Mutations in a minibinder against a Xanthomonas SDR family oxidoreductase

The target is an oxidoreductase of the short-chain dehydrogenase/reductase (SDR) family from Xanthomonas, possibly only part of the full protein. Its site combines an exposed strand with flanking helices, which a 94-residue minibinder meets with a strand and two helices of its own.

Target sequence: DSTKAAVIGLSKAIATDYVAQGVRCNAICPGTIKTPSLGQRVQALGGNEQAVWKNFTDRQPMGRLGEAREIAQLVVYLASDESSFTTGQTHIIDGGWSN

Starting binder: RRRLRLRASERPDYISLEAELGDGVVRVVPTPAYGVIMVLPFDDRERARRLTADIARRLRRLLRALGARPDPATRAEALDILAAIREALREAAR

This is the structural model for those sequences.
């Protein structure tokens, strides 16, 4: 959506504007992540929970939702010196959904 | 071992985690749909603070202009992801 594209654009602009000062800036775009809050929303729908979960998992080519820890591990990598040559990039982590 | 210091900011239209890790300051702005990771130089704490504040203002202004105010459920999901990020940063600092 337009909000996502605008945030990605700002992230790239920040990376460019401040690269000479040693600043790196990257965007992460998660797919659907299984969180406690999502679980509560599914319960609140009042229907067949198994069917709702199947609909979410069927959207992902990997056949499952991501875990919050999987997003967090990418954050740690991008925050570390191990990614020192990476800036201004968009990092999609979505089980293959957006291919 | 790396030094780790964590600070979270929760506003109605903006959630962030700021971490001092190794040689840099990391600011994370998670949402269910996207996140922004910034690594800022740590050699001058005042300069790092100024850059972080300026960038945070730019992001908040953008989100407001787009009307991108998450509903409570979307915000709760972002906070769940932020909690995982906080824990992972603690583990990396050990």
């Amino acid at each position: 959506d337009s909000t996502k594209a605008a945030v990605i654009g700002l992230s790239k602009a920040i990376a460019t504007d401040y690269v000479a000062q040693g600043v790196r800036c990257n965007a992460i775009c998660p797919g659907t992540i299984k969180t406690p809050s999502l679980g509560q929303r599914v319960q609140a729908l009042g229907g067949n929970e198994q069917a709702v979960w199947k609909n979410f998992t069927d959207r992902q080519p990997m056949g499952r939702l991501g875990e919050a820890r999987e997003i967090a591990q990418l954050v740690v990598y991008l925050a570390s010196d191990e990614s020192s040559f990476t800036t201004g990039q968009t990092h999609i982590i979505d089980g293959g959904w957006s291919n | 071992r790396r030094r780790l210091r964590l600070r979270a900011s929760e506003r109605p239209d903006y959630i962030s985690l700021e971490a001092e890790l190794g040689d840099g300051v990391v600011r994370v702005v998670p949402t269910p749909a996207y996140g922004v990771i910034m690594v800022l130089p740590f050699d001058d704490r005042e300069r790092a603070r100024r850059l972080t504040a300026d960038i945070a203002r730019r992001l908040r202004r953008l989100l407001r202009a787009l009307g991108a105010r998450p509903d409570p459920a979307t915000r709760a999901e972002a906070l769940d992801i932020l909690a995982a990020i906080r824990e992972a940063l603690r583990e990396a600092a050990r």

At the outset, the binder's fourth strand pairs with target Arg24 to Ile28. Its first helix lies along target Thr3 to Gln21, and its second spans the regions around target Ser37 and Ala72. All structures and binding effects described here are computed, not measured. Each round mutates the best design so far and is compared with it.

Round 1. I37V+E77D is predicted to leave binding about unchanged. On the binder strand, Val37 keeps the backbone hydrogen bond to target Asn26 and the nonpolar contacts of isoleucine, adding target Ala79. In the second helix, the shorter Asp77 exchanges a salt bridge with target Arg41 for hydrogen bonds to target Thr35 and Ser37. The starting design is retained.

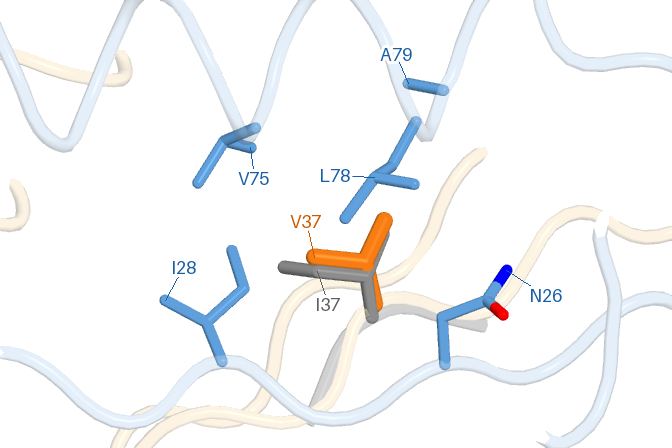
I37V near target Asn26, Ile28, Val75, Leu78 and Ala79, with the old side chain gray, the new one orange and target residues blue. Throughout, dashed lines are the polar contacts of just the one model drawn; the discussion ignores those that don't recur across predictions.

Round 2. The modelled interaction of the V36M+A76T variant keeps roughly the strength of the starting design. Binder Val36 only grazes the target, whereas the longer methionine reaches target Ser11, Ile14 and Cys25. Binder Thr76 rests against target Ser37, replacing a backbone hydrogen bond. The added packing brings no net gain, and neither mutation is kept.

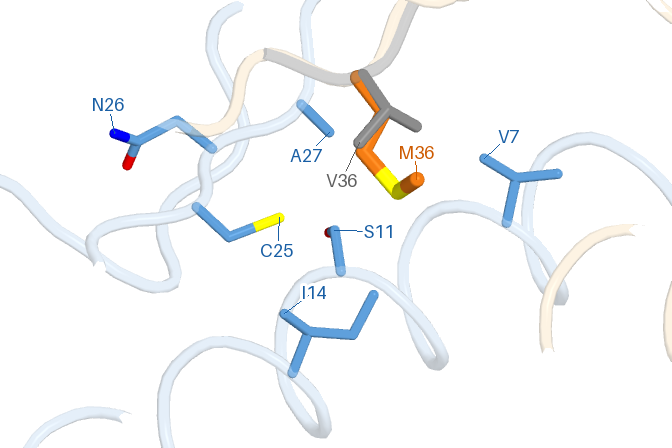
V36M beside target Ser11, Ile14 and Cys25.

Round 3. Following M38Q, the predicted complex is about equally stable. Binder Met38 lies against target Cys25, while the polar glutamine only brushes Cys25 and Ile14. This strand contact appears to contribute little at this stage. Methionine stays.

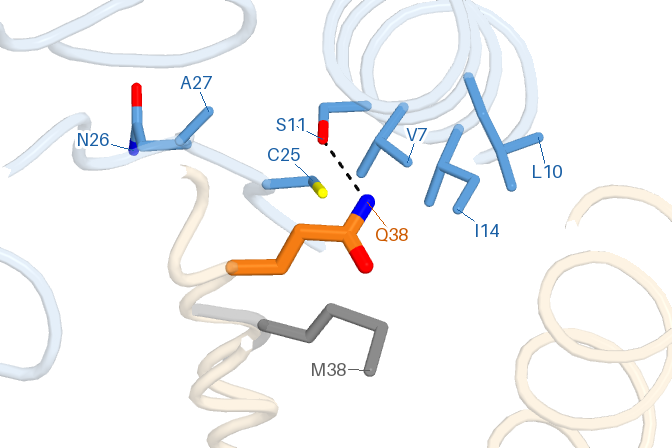
M38Q near target Ile14 and Cys25, with the old binder laid onto the new pose.

Round 4. R58Q+E91F yields a binder expected to grip the target about as firmly. Gln58, in the binder's first helix, loses arginine's salt bridge to target Asp17 and most of its contact with target Leu10. Binder Phe91 gives up glutamate's salt bridge to target Arg69 and finds no steady partner. Both ion pairs seem dispensable, perhaps because water competes for the charges. The pair is not adopted.

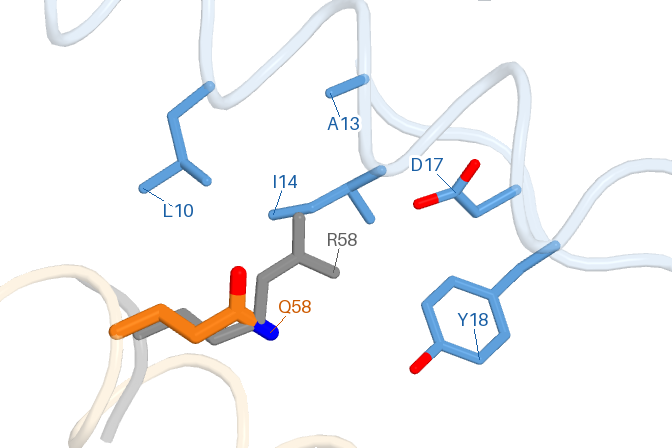
R58Q with target Leu10 and Asp17.

Round 5. If R58Q is introduced alone, predicted binding stays about the same. Binder Gln58 again lacks the bridge to target Asp17 and only skims target Leu10 and Tyr18, confirming that the model depends little on this charge. Arginine remains.

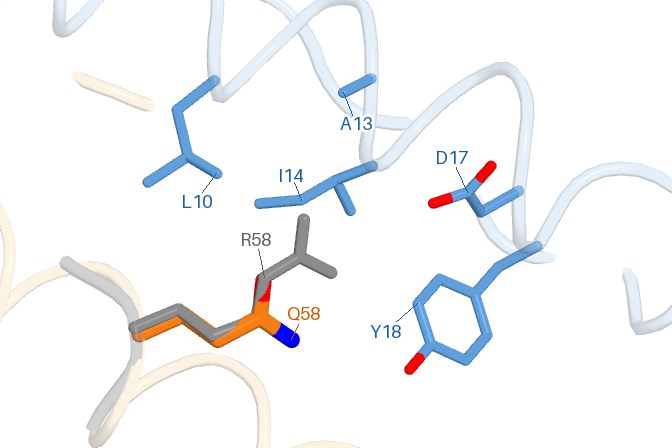
R58Q with target Leu10, Asp17 and Tyr18.

Round 6. Against the best design so far, I37V alone is predicted to leave the binder essentially unchanged. Like isoleucine, binder Val37 is branched and nonpolar, and it still covers target Ile28, Val75 and Leu78 while also touching Ala79. Either side chain appears to suit this patch, and Ile37 stays.

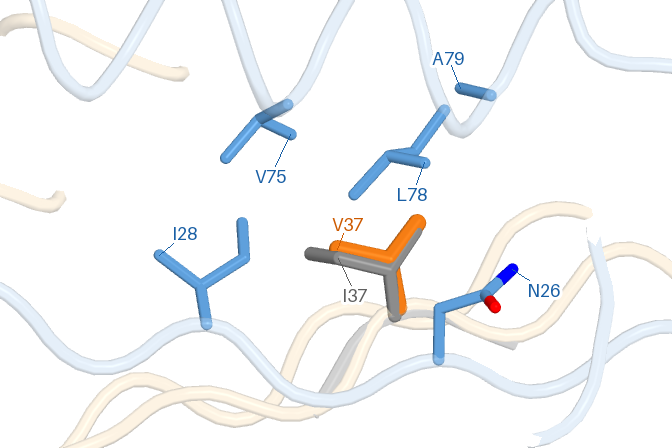
I37V against target Ile28, Val75, Leu78 and Ala79.

Round 7. I85M+L89A greatly weakens predicted binding. In the binder's second helix, Met85 still meets target Ala72 and Val75, and position 89 has only marginal contact with target Val76 before and after. Elsewhere, that helix loses contacts with target Ile33, Ser37 and Leu38. A flexible methionine and a small alanine may seat the helix less well, but the local contacts do not explain so large a drop, and neither mutation is tested alone. Both are discarded.

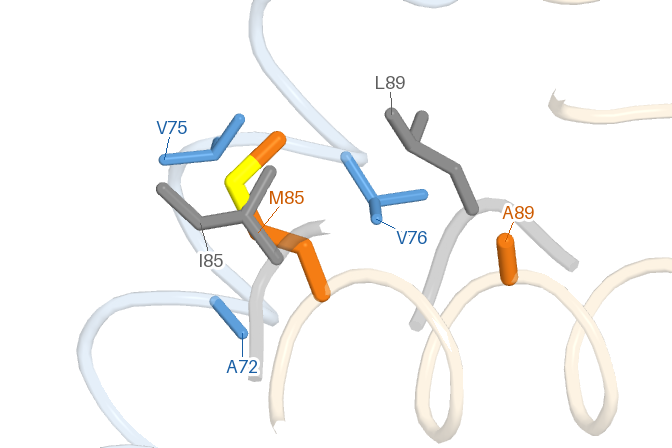
I85M+L89A facing target Ala72, Val75 and Val76.

Round 8. The M38P+E77Q variant interacts with about the same computed strength as the best design so far. Binder Pro38 keeps the contact with target Cys25, although proline usually suits strands poorly. Neutral binder Gln77 loses the salt bridge to target Arg41 and the packing against Ser37 and Leu38, leaving a backbone hydrogen bond to Ser37. Neither is carried forward.

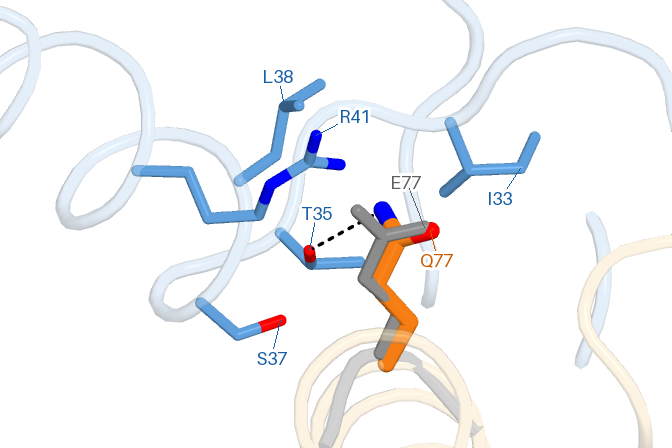
E77Q near target Ser37, Leu38 and Arg41.

Round 9. Following V39Y, the modelled complex is similarly stable. Binder Tyr39 preserves valine's backbone pairing with target Arg24 and its packing against Arg24 and Ala79, and adds a hydrogen bond to target Asp81. This end of the strand evidently has room for a ring but does not reward it. Valine stays.

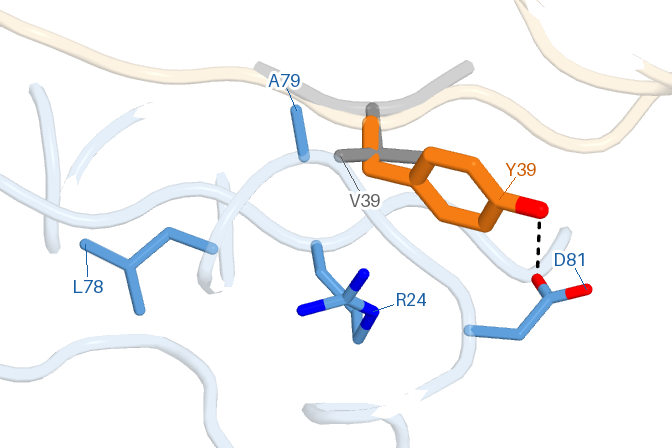
V39Y with target Arg24, Ala79 and Asp81.

Round 10. L40I+L66R yields a binder predicted to grip the target more firmly. Binder Ile40 touches target Val23, as leucine does. In the first helix, Leu66 meets only target Thr3, whereas Arg66 also reaches Ala6 and hydrogen-bonds to Ser2, including its backbone. A long polar side chain plausibly suits this end of the target helix, and isoleucine generally favors strands, so either could contribute. The variant becomes the best design so far.

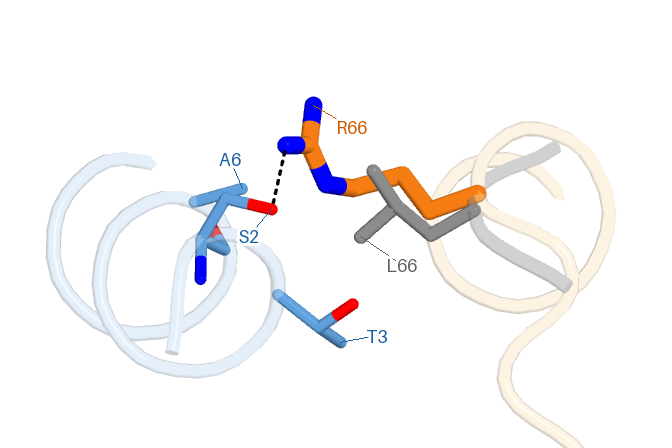
L66R beside target Ser2, Thr3 and Ala6.

Round 11. If G35R+V36A is introduced, computed binding stays about level. Binder position 35 loses its backbone hydrogen bond to target Ile28, and the arginine makes only glancing contacts, while binder Ala36 settles against target Val7. The strand slips by two residues, so binder Ile37 pairs with target Ile28 and binder Val39 with target Asn26. This rearrangement brings no advantage here and is not kept.

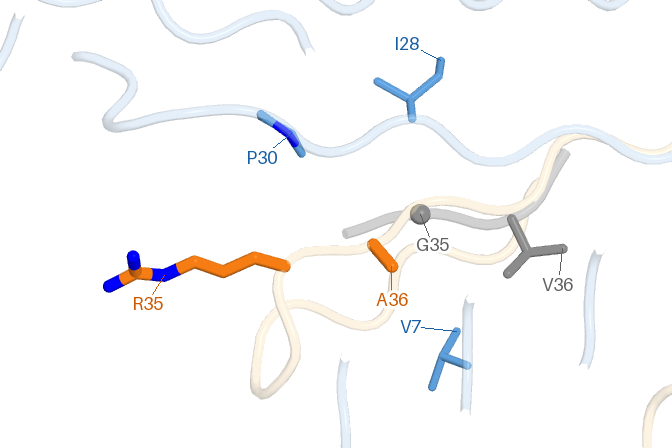
G35R+V36A near target Val7, Ile28 and Pro30, with the old binder laid onto the new pose.

Round 12. E77K is predicted to leave the binder about as good as the best design so far. Binder Lys77 replaces the salt bridge to target Arg41 with a nearby like charge and makes a backbone hydrogen bond to target Ser37. With aspartate and glutamine also tolerated, charge seems to matter little here. Glutamate remains.

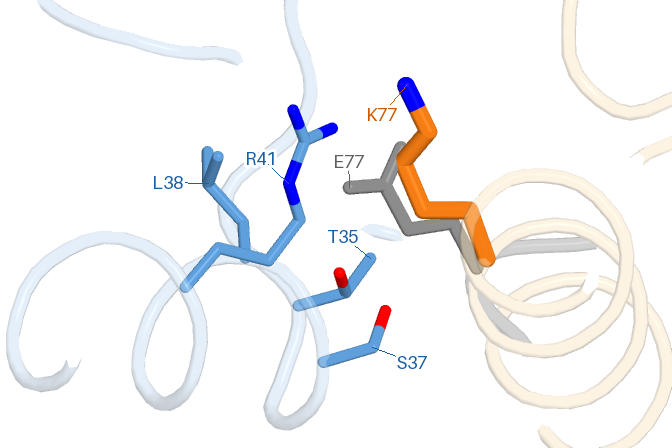
E77K with target Ser37 and Arg41.

Round 13. L51S+D80W leaves predicted binding much the same. The small binder Ser51 still touches target Tyr18. Binder Trp80 keeps the packing against target Thr35 and Pro36 but loses aspartate's hydrogen bonds to Ser37, a loss its broad ring may offset. Binder Ile37 again shifts to pair with target Ile28. Neither mutation is retained.

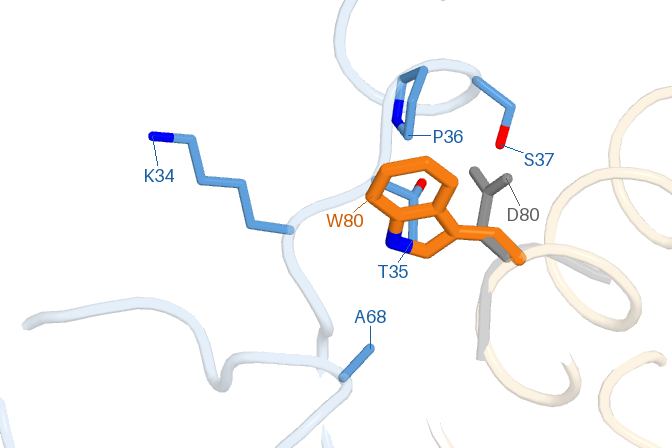
D80W against target Thr35, Pro36 and Ser37.

Round 14. The modelled interaction of Y34M+D80N matches that of the best design so far. In a binder loop, Met34 keeps tyrosine's contacts with target Lys4 and Val7 and adds Cys29. Binder Asn80 retains a hydrogen bond to target Ser37 but loses the one to its backbone, along with the Pro36 contact. Neither the ring nor the charge appears essential, and the pair is set aside.

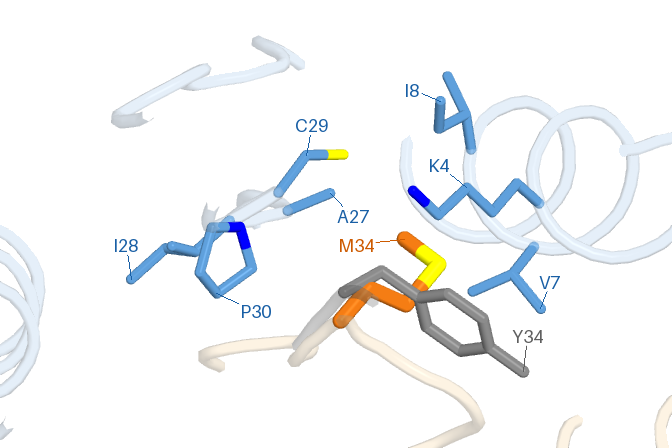
Y34M near target Lys4, Val7 and Cys29.

Round 15. Following D43P, the predicted complex is more stable. Binder Asp43, in the loop after the strand, has no steady target contact, whereas proline lies against target Gly22 and Val23. The strand also moves by two residues: binder Val39 now pairs with target Asn26 and covers Ile28, Val75, Leu78 and Ala79, while binder Pro41 pairs with target Arg24. Since a similar slip gives no gain in round 11, the benefit probably involves the rigid, nonpolar ring fitting this target loop. D43P is carried forward.

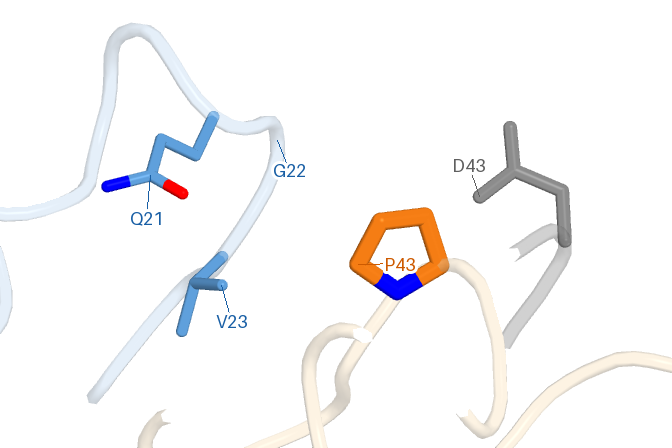
D43P beside target Gly22 and Val23, with the old binder laid onto the new pose.

Round 16. V39L+L51K yields a binder expected to grip the target less firmly. Binder Leu39 keeps its backbone bond to target Asn26 but loses valine's contact with Ile28. Binder Lys51 stays against target Tyr18 and gains a hydrogen bond to Gln21, which binder Arg50 loses. Leucine may fit the nonpolar patch poorly, a different setting from the one that accepts tyrosine in round 9, but lysine could also be responsible. Both are dropped.

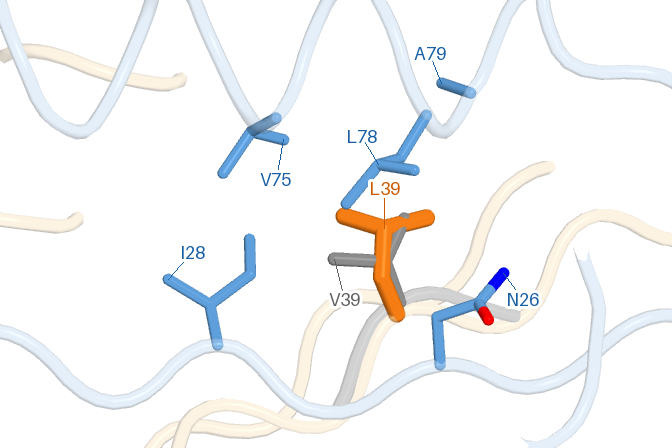
V39L among target Asn26, Ile28, Val75, Leu78 and Ala79.

Round 17. If P41T+L51H is introduced, predicted binding improves. Binder Thr41 keeps the pairing with target Arg24, adds packing against Ala79 and hydrogen-bonds to the backbone of Leu78. Unlike proline, threonine favors strands and carries a hydroxyl. Binder His51 extends leucine's contact with target Tyr18 to Gln21, plausibly suiting these aromatic and polar neighbors. The contributions cannot be separated, and both mutations enter the best design so far.

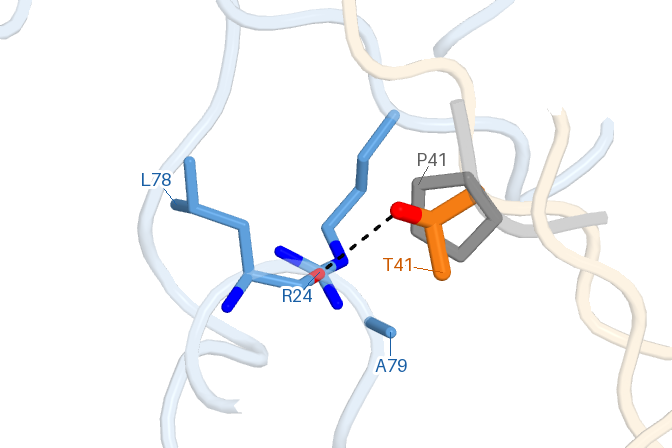
P41T with target Arg24, Leu78 and Ala79.

Round 18. Against the best design so far, L62H+I85R is predicted to leave a far poorer binder. Binder His62 still meets target Ala6 and Leu10 but loses leucine's contact with Val7. Binder Arg85 occupies isoleucine's place against target Ala72 and Val75. Both put polar groups on nonpolar surfaces, probably at a cost in shedding water, though either may dominate. Neither is kept.

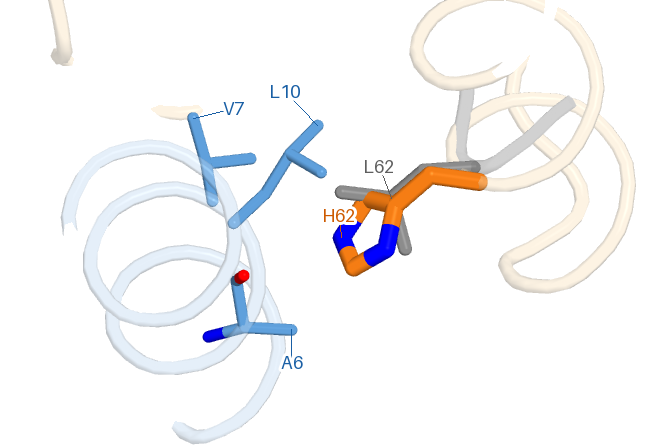
L62H facing target Ala6, Val7 and Leu10.

Round 19. R47K leaves predicted binding about unchanged. Binder Arg47, in the first helix, by now only grazes target Gln21. Lysine rests more closely against it with the same charge, to no evident benefit. Arginine stays.

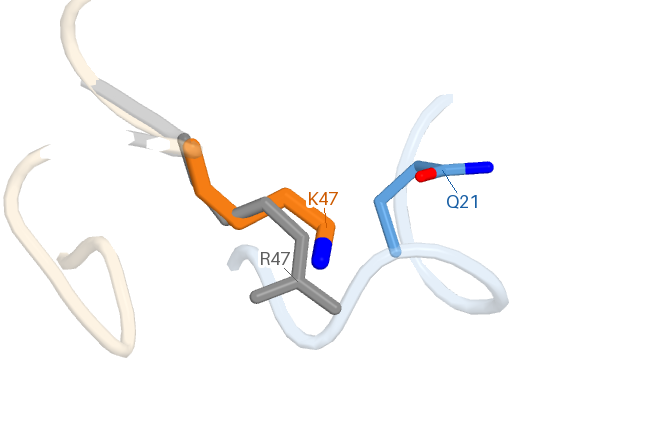
R47K next to target Gln21.

The best design overall comes from round 17 and carries L40I+P41T+D43P+L51H+L66R. It is predicted to bind far better than the starting design, with a confidently modelled interface.

Final binder: RRRLRLRASERPDYISLEAELGDGVVRVVPTPAYGVIMVITFPDRERARRHTADIARRLRRLLRARGARPDPATRAEALDILAAIREALREAAR

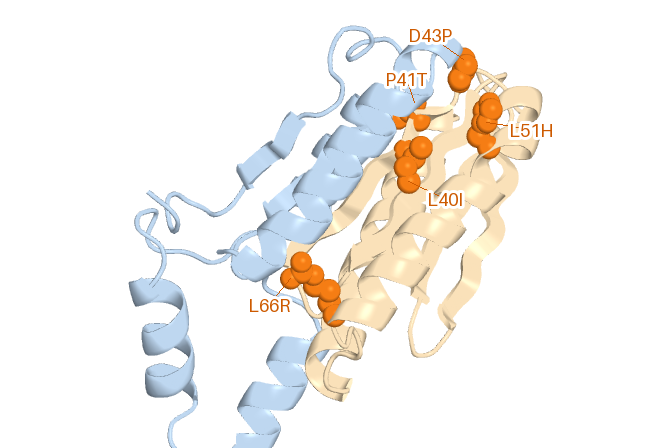
The whole final complex, with the target pale blue, the binder pale orange and side chains that differ from the start as orange spheres.

The predictions favor a binder that extends the target's sheet, with binder Ile37, Val39 and Thr41 pairing with target Ile28, Asn26 and Arg24, respectively. Favored side chains are a compact, branched nonpolar one at 39 and a small hydroxyl-bearing one at 41. Proline at 43, against target Gly22 and Val23, is the only gain isolated to one mutation. Binder Ile40, His51 and Arg66 each arrive in a beneficial pair, although the contacts of Arg66 do not persist in the final model.

On the helices, the predictions favor aliphatic packing: binder Leu62 against target Ala6, Val7 and Leu10, binder Ile85 against target Ala72 and Val75, and binder Leu89 against target Val76. The combinations to avoid are L62H+I85R and I85M+L89A, both of which alter position 85, and to a lesser degree V39L+L51K. Changing the charged binder residues at 47, 58, 77, 80 and 91 makes little computed difference, so this target appears to reward strand pairing and nonpolar fit more than salt bridges.